How do you cover a greasy patch of protein when there are charges all around it? Nonpolar side chains favor being buried, while charged ones pay for losing their water unless they find a partner. That was the problem posed by our target, a tetratricopeptide repeat protein from Curtobacterium.

Here is the target sequence: MSEYDVLVAECVGTALEAVMRQHRGKALLANGETERAVEDFQRAVELRRTADPVLLASAEQGLAVARARVDRGSSQPKWRATGW

And here is the starting design, a 93-residue minibinder: SNLTPEERKNRKAGAIYKFLPILRGKLKNGENSTAESKEQLLEFLEVFASLKMTKKSDKAVAKIYKEVKKTDDADEIIKLMNKFEIVLQELGF

Backbone model:
């Protein structure tokens, strides 16, 4: 079980869940597990819907990158400087 | 699993401790903007305060929180992350 799987499970229902899911999503993209990454980023966006706009935008950027990756298949990511 | 409430809050504080240097690194290397790092640090401080670990750590975190709210300077935010890390280390993490 990855370190992030434990951390996400421990943080479900807290303010940290969105942060942990974004972190795991990025790691999943790096490992080519693109569909799992979409799920994590999608949940992070849902959790941040009413949060500070800066945090929502960060989660939305992750989701957009992950979805684009599903359409093209996995590759080494190029991240926007403002994303994460 | 069958964690006591105290064990659960210790695990949440431990998760904060584990992620704090990662958050600091992402600010230092430009991966995160200053604004995003500030908001994530405020979230960490708020979650930690909700755990009610000790009076001493609660007072220290309240002071750090006020200082983070007042600044938009990346170097000052990094110094405040370092102060929070010391609070966590003093608790035994």
């Amino acid at each position: 079980m990855s370190e992030y799987d434990v951390l996400v499970a421990e943080c479900v229902g807290t303010a940290l869940e969105a942060v942990m899911r974004q972190h795991r999503g990025k790691a999943l993209l790096a490992n080519g597990e693109t569909e799992r990454a979409v799920e994590d980023f999608q949940r992070a966006v849902e959790l941040r819907r009413t949060a500070d706009p800066v945090l929502l935008a960060s989660a939305e950027q992750g989701l957009a990158v992950a979805r684009a990756r599903v359409d093209r298949g996995s590759s080494q990511p190029k991240w926007r400087a403002t994303g994460w | 699993s069958n964690l006591t409430p105290e064990e659960r809050k210790n695990r949440k504080a431990g998760a904060i401790y584990k992620f704090l240097p990662i958050l600091r690194g992402k600010l230092k290397n430009g991966e995160n903007s200053t604004a995003e790092s500030k908001e994530q640090l405020l979230e960490f401080l708020e979650v930690f305060a909700s755990l009610k670990m000790t009076k001493k750590s609660d007072k220290a975190v309240a002071k750090i929180y006020k200082e983070v709210k007042k600044t938009d300077d990346a170097d000052e935010i990094i110094k405040l992350m370092n102060k929070f890390e010391i609070v966590l280390q003093e608790l035994g993490f």

Every structure and binding effect I describe was predicted by computer, and none was measured at the bench. In each round, a script made mutations in the best design so far, which I'll call the template.

## Round 1: F44N

We began in the binder's second helix, where F44N exchanged an aromatic ring for a small amide. The starting design had no reliable placement on the target, so I can't say what F44 touched. By the model, the mutant was less likely to bind. Its placement was uncertain too, though losing nonpolar bulk may have hurt.

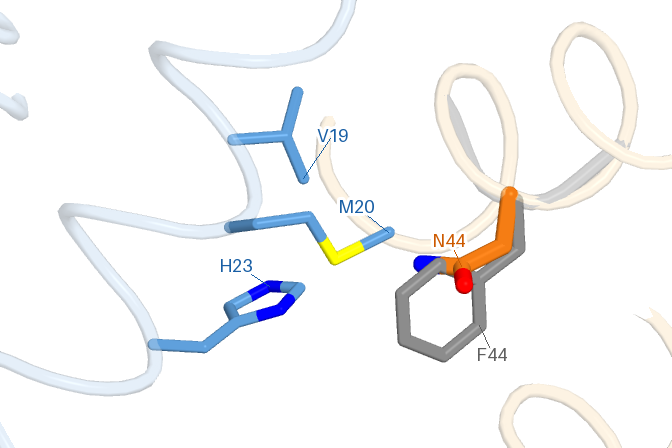
F44N with target V19, M20 and H23 in blue, the old side chain in gray and the new in orange, and the old binder laid onto the new pose. These views use one predicted model apiece and draw its polar contacts as dashes; the text counts only contacts that most of the models share.

## Round 2: F19N

F19N made the same exchange in the first helix, again at a residue with unknown partners. The predicted chance of binding fell. No dependable contacts emerged to tell us why.

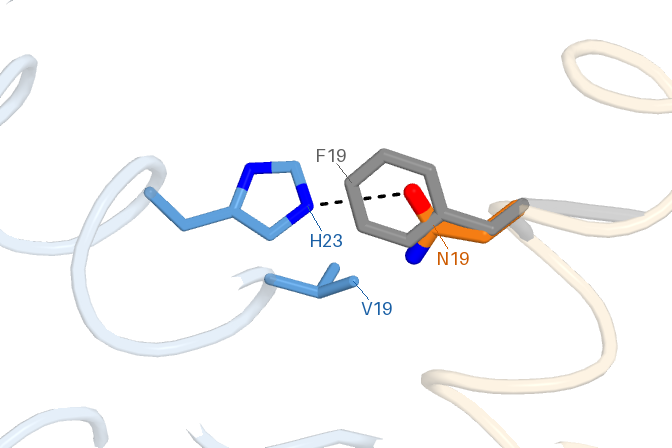
F19N near target V19 and H23, with the old binder overlaid on the new pose.

## Round 3: K18Y+E36S

Next, K18Y+E36S removed a charge from each of those helices, at positions with no established contacts. The model judged this pair less likely to bind. The complex stayed unresolved, and I can't separate the two effects.

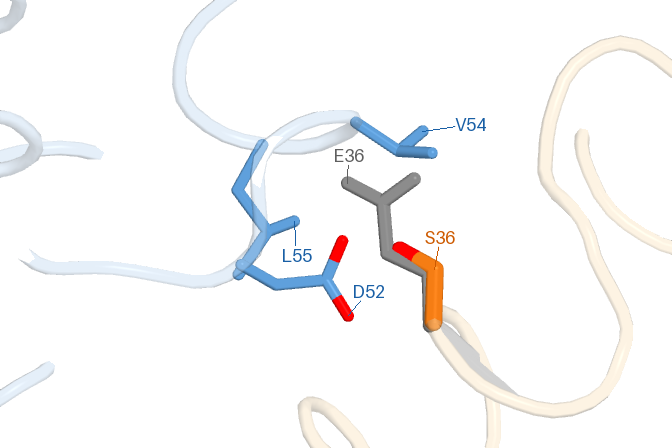
E36S beside target D52, V54 and L55, with the old binder superimposed on the new pose.

## Round 4: E31A+A35L

E31A+A35L trimmed a loop glutamate and enlarged an alanine in the second helix, neither with a known partner. Binding became less likely in the prediction, which offered no trustworthy geometry to explain it.

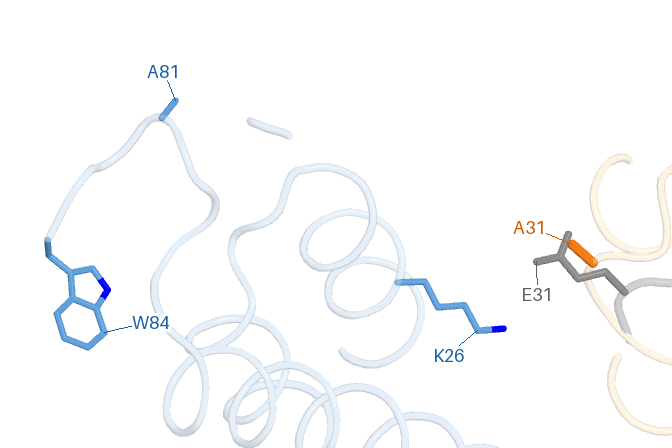
E31A with target K26, A81 and W84.

## Round 5: V47E

V47E put an acid in the second helix, replacing a valine whose contacts were uncertain. This variant was about as likely to bind as the template, by the model, and was not kept. E47 did rest against target L16, perhaps using the nonpolar stem of its side chain.

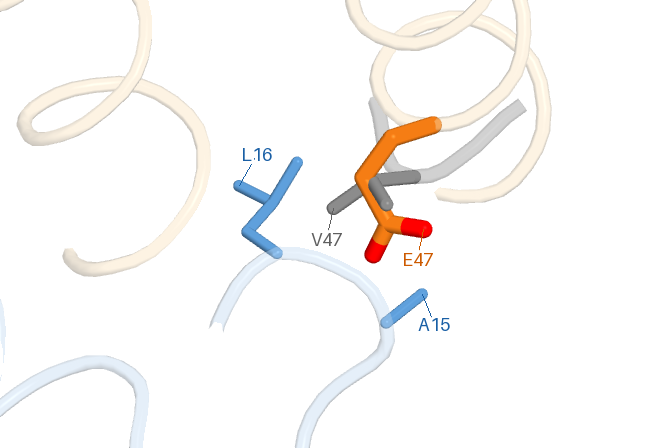
V47E with target A15 and L16.

## Round 6: E31W+E43F

What about large aromatics? E31W+E43F replaced two glutamates, still without assigned partners, in the loop and second helix. The result was a design the model found less likely to bind. Adding greasy surface here did not settle the binder into place.

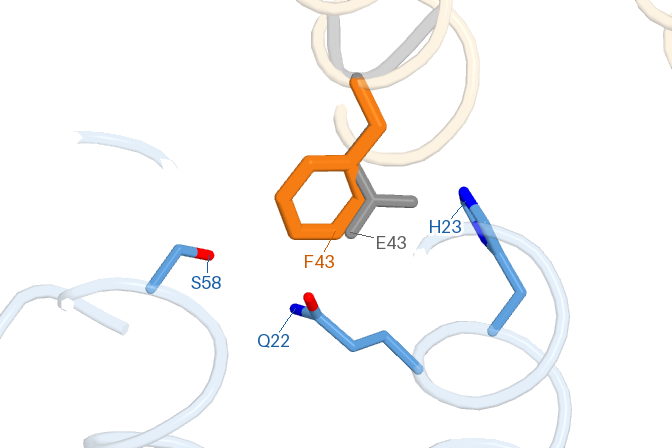
E43F near target Q22, H23 and S58, with the old binder laid onto the new pose.

## Round 7: R11A+I22L

In the first helix, R11A+I22L removed a positive charge and reshaped a nonpolar side chain, where contacts were likewise undefined. The modelled likelihood of binding dropped. With no credible arrangement to inspect, the cause remained open.

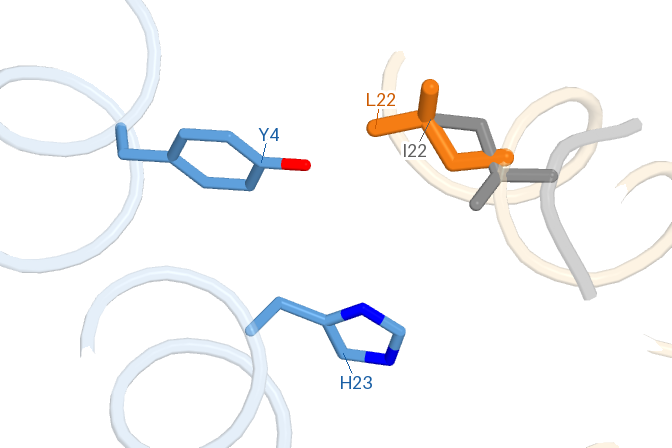
I22L with target Y4 and H23.

## Round 8: F19T

F19T replaced the first helix's phenylalanine, its partners still unknown, with threonine. This too was predicted to be less likely to bind. No firm contacts appeared, but two small polar replacements had now lost, suggesting that the position needed something larger or greasier.

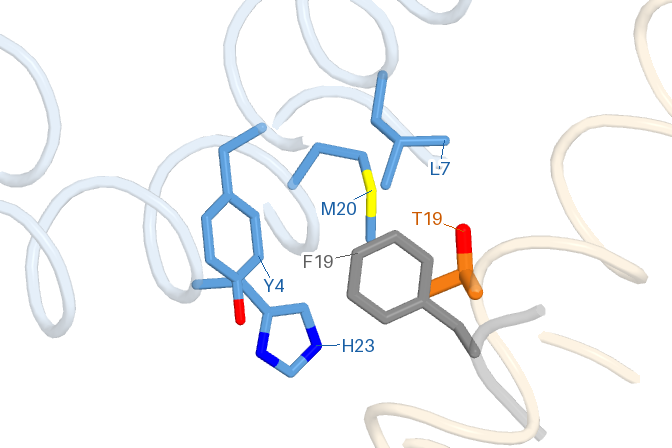
F19T with target Y4, L7, M20 and H23.

## Round 9: K12R+N32I

K12R+N32I changed a lysine in the first helix and an asparagine in the loop, neither reliably located against the target. By the model, this design was more likely to bind, and it became the template.

Now we had an interface to read. R12 hydrogen-bonded to the backbone of target E10 and lay against T14, while I32 only grazed target K26. Arginine's broad set of hydrogen-bond donors may have anchored the helix, although the mutations came together and neither can claim the credit.

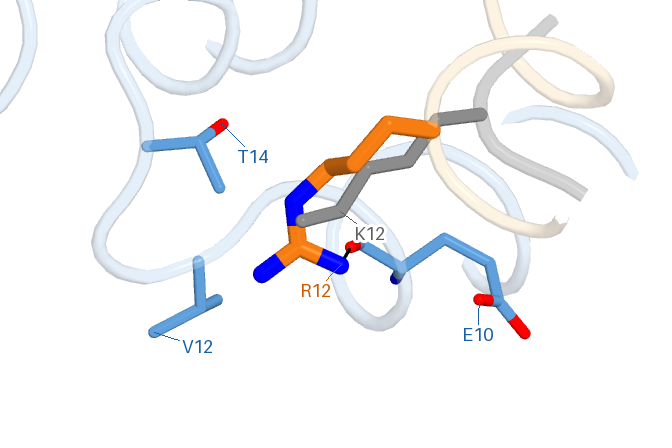
K12R with target E10, V12 and T14.

## Round 10: Q40I

In the second helix, Q40 leaned on target V19 and hydrogen-bonded to H23. Q40I replaced its amide with a branched hydrocarbon. The model rated the mutant far more likely to bind, so it was carried forward.

I40 touched both V19 and L55 of the target. Elsewhere, binder F19 left target Y4 and gained V19, binder E31 formed a salt bridge with target K26, and the binder's own K26 let go of target H23. My reading is that a polar group had been poorly suited to this greasy spot, and that better packing outweighed the lost hydrogen bonds.

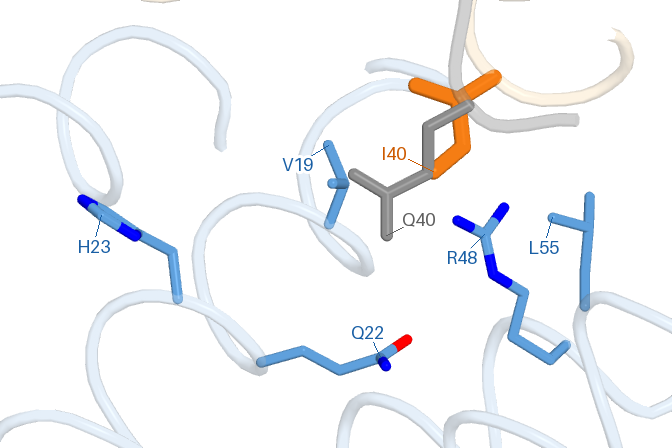
Q40I with target V19, Q22, H23, R48 and L55.

## Round 11: E39L+F44M

E39L+F44M altered the same helix. E39 had lain against target D52, V54 and L55, with its negative charge close to that of D52, and F44 had covered target L16 and V19. Together the mutations made binding more likely in the model, giving us a new template.

L39 kept the same neighbors without the charge. M44 touched only target L16, and binder A15 picked up target E10. Relief of the repulsion is a plausible explanation, but methionine may also have contributed.

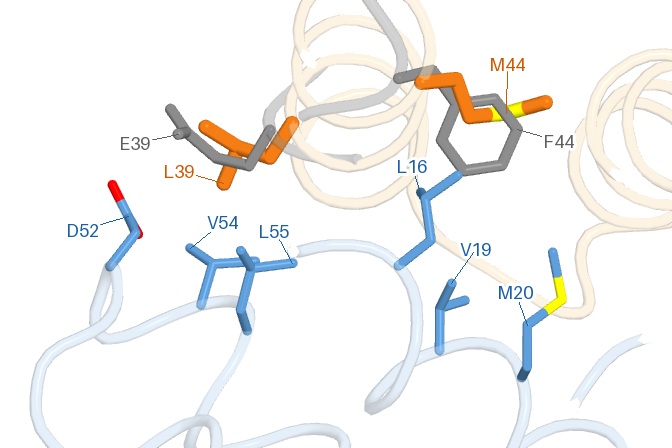
E39L+F44M with target L16, V19, D52, V54 and L55.

## Round 12: R11K+F19M

Back in the first helix, R11 formed a salt bridge with target E10, and F19 sat against target V19, M20 and H23. R11K+F19M kept one position positive and the other nonpolar. The design was far less likely to bind, by the model.

K11 still touched E10 but lost the salt bridge. M19 contacted target L16, V19 and M20, leaving H23, and binder V47 lost target A15. Arginine's reach, the ring's flat shape, or both may have mattered. Notice that staying within a chemical class did not preserve the interactions.

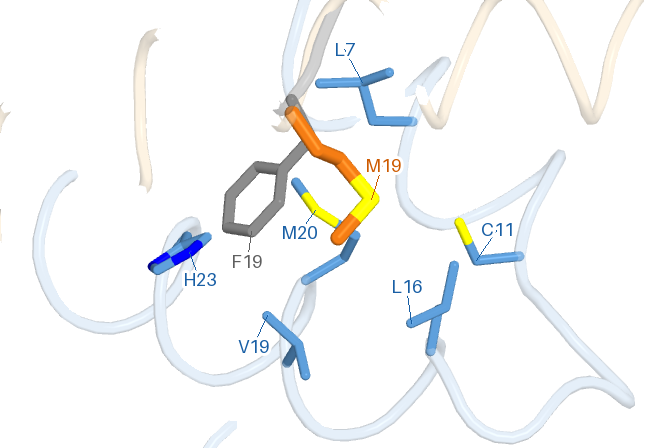
F19M with target L16, V19, M20 and H23.

## Round 13: R12H

R12H shortened a side chain that now hydrogen-bonded to the target backbone at E10 and V12 and rested on T14. On its own, this mutation lowered the predicted chance of binding. H12 retained T14 but made neither backbone bond, and neighboring binder R11 lost its salt bridge. Histidine probably could not span the distance to the target's backbone.

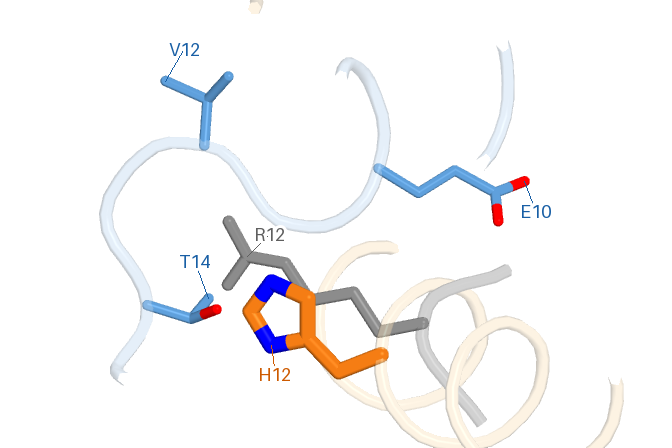
R12H with target E10, V12 and T14.

## Round 14: E31Y

Out in the binder's loop, E31Y replaced the glutamate paired with target K26. The computed likelihood of binding hardly moved, and the template stayed. Y31 merely brushed target A81, T82 and G83. The salt bridge seemed dispensable, as ion pairs exposed to water often are.

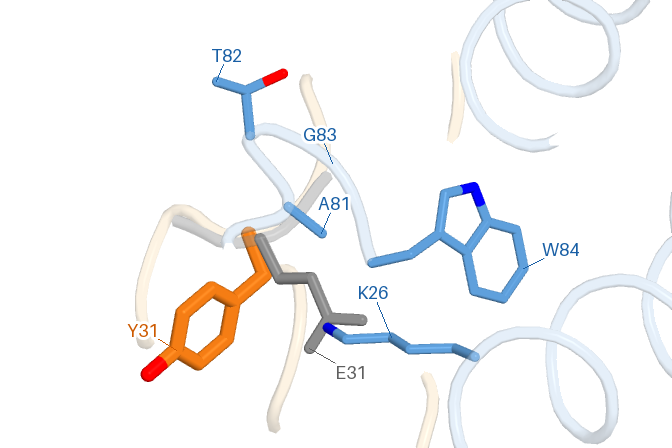
E31Y with target K26, A81, T82 and G83.

## Round 15: E31D+I40L

E31D+I40L shortened that same partner of target K26 and changed the branching of I40, which in this template touched target V19. The model found binding about equally likely, so neither was retained.

D31 gave up the salt bridge, and its backbone hydrogen-bonded to that of target G83. L40 reached target V19, L55 and W84. Position 40 apparently accepted either hydrocarbon, though the two mutations could have offset each other.

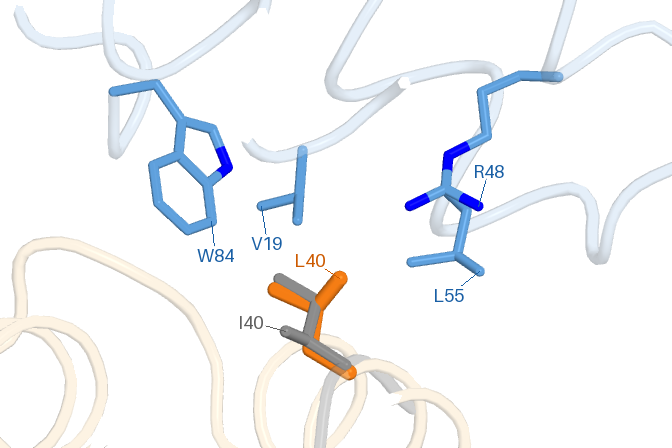
I40L with target V19, R48, L55 and W84.

## Round 16: L39E+E43L

L39E+E43L swapped a leucine and a glutamate along the second helix. L39 had contacted target D52, V54 and L55, while E43 had a salt bridge to target R48. The swap left the design less likely to bind, according to the model.

E39 again put a negative charge beside D52, and it lost V54. L43 touched target L55 but could not pair with R48. Either change could account for the decline, since the acid had moved from an attractive neighbor to a repulsive one.

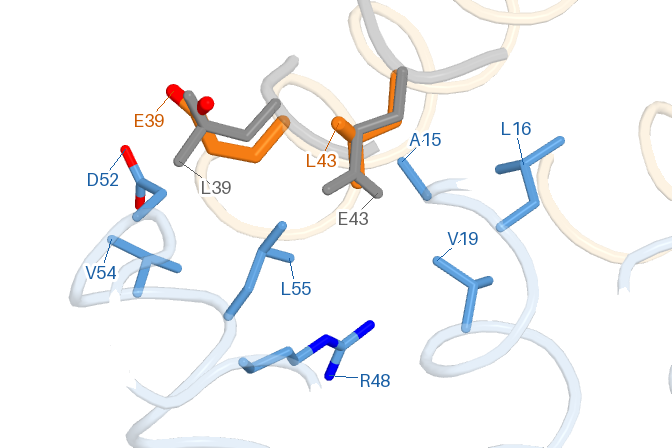
L39E+E43L with target R48, D52, V54 and L55.

## Round 17: G25D+L39E

G25D+L39E changed the same leucine, next to target D52, V54 and L55, along with a first-helix glycine that had no consistent target contact. Predicted binding was again less likely.

D25 found no lasting partner, and E39 sat close to D52. That recurring clash strengthened the case against an acid at 39, although aspartate could have affected the first helix without touching the target.

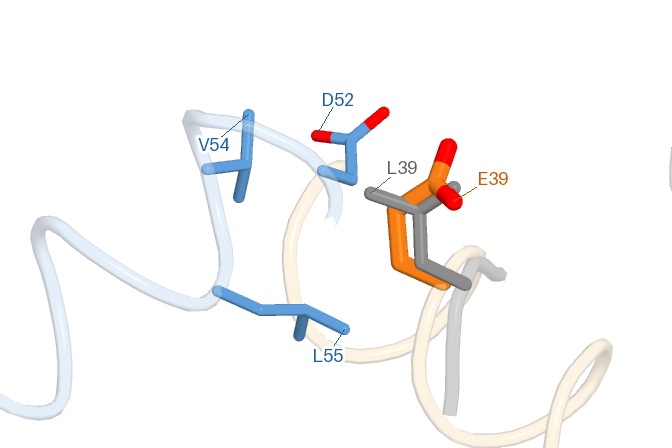
L39E with target D52, V54 and L55.

## Round 18: I16M+I22T

I16M+I22T replaced two isoleucines in the first helix, I16 against target L16 and I22 against target H23. By the model, the chance of binding was essentially unchanged, and the template stood.

M16 kept the contact with L16, whereas T22 only skimmed H23. Binder F19, L23 and K26 gained contacts with target W84. These two positions may have been tolerant, or the new packing may have made up for a loss.

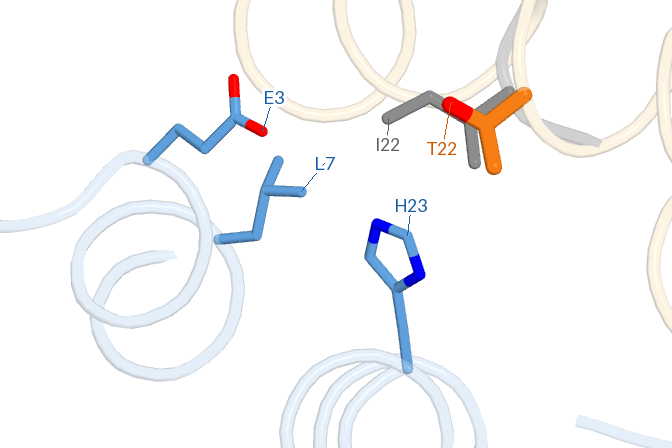
I22T with target E3, L7 and H23.

## The design and its interface

The best design overall was the template from round 11, carrying K12R+N32I+E39L+Q40I+F44M. It was far more likely to bind than the start, by the model, and its interface was predicted with confidence.

Here is its sequence: SNLTPEERKNRRAGAIYKFLPILRGKLKNGEISTAESKLILLEMLEVFASLKMTKKSDKAVAKIYKEVKKTDDADEIIKLMNKFEIVLQELGF

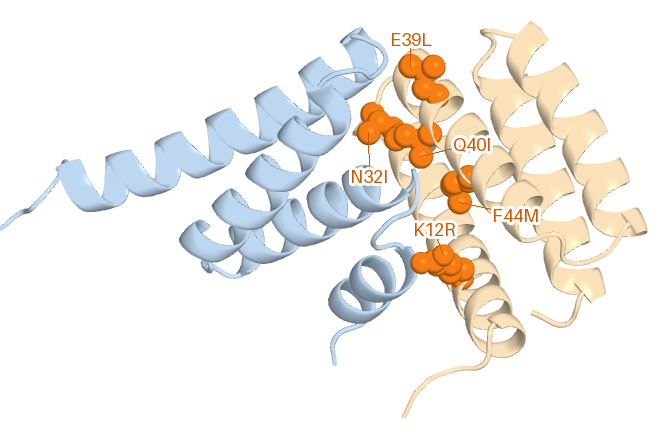
The whole final complex, with the target in pale blue, the binder in pale orange and side chains that differ from the start as orange spheres.

So what did this target want? The predictions favored a nonpolar center, with binder I16, F19, I40, M44 and V47 covering the patch around target L16 and V19. The clearest evidence was for isoleucine over glutamine at 40, where leucine also seemed acceptable. At 19, every variant that gave up phenylalanine fared worse. At 39, the favored designs placed leucine against target V54 and L55.

Around that center, the predictions favored long polar side chains with matching partners: binder R12 reaching the target backbone and, on evidence from paired mutations, R11 meeting target E10 and E43 meeting target R48. The binder's loop position 31 was more forgiving. The things to avoid, by the model, were small polar residues at 19, shorter replacements for the two arginines, and an acid facing target D52.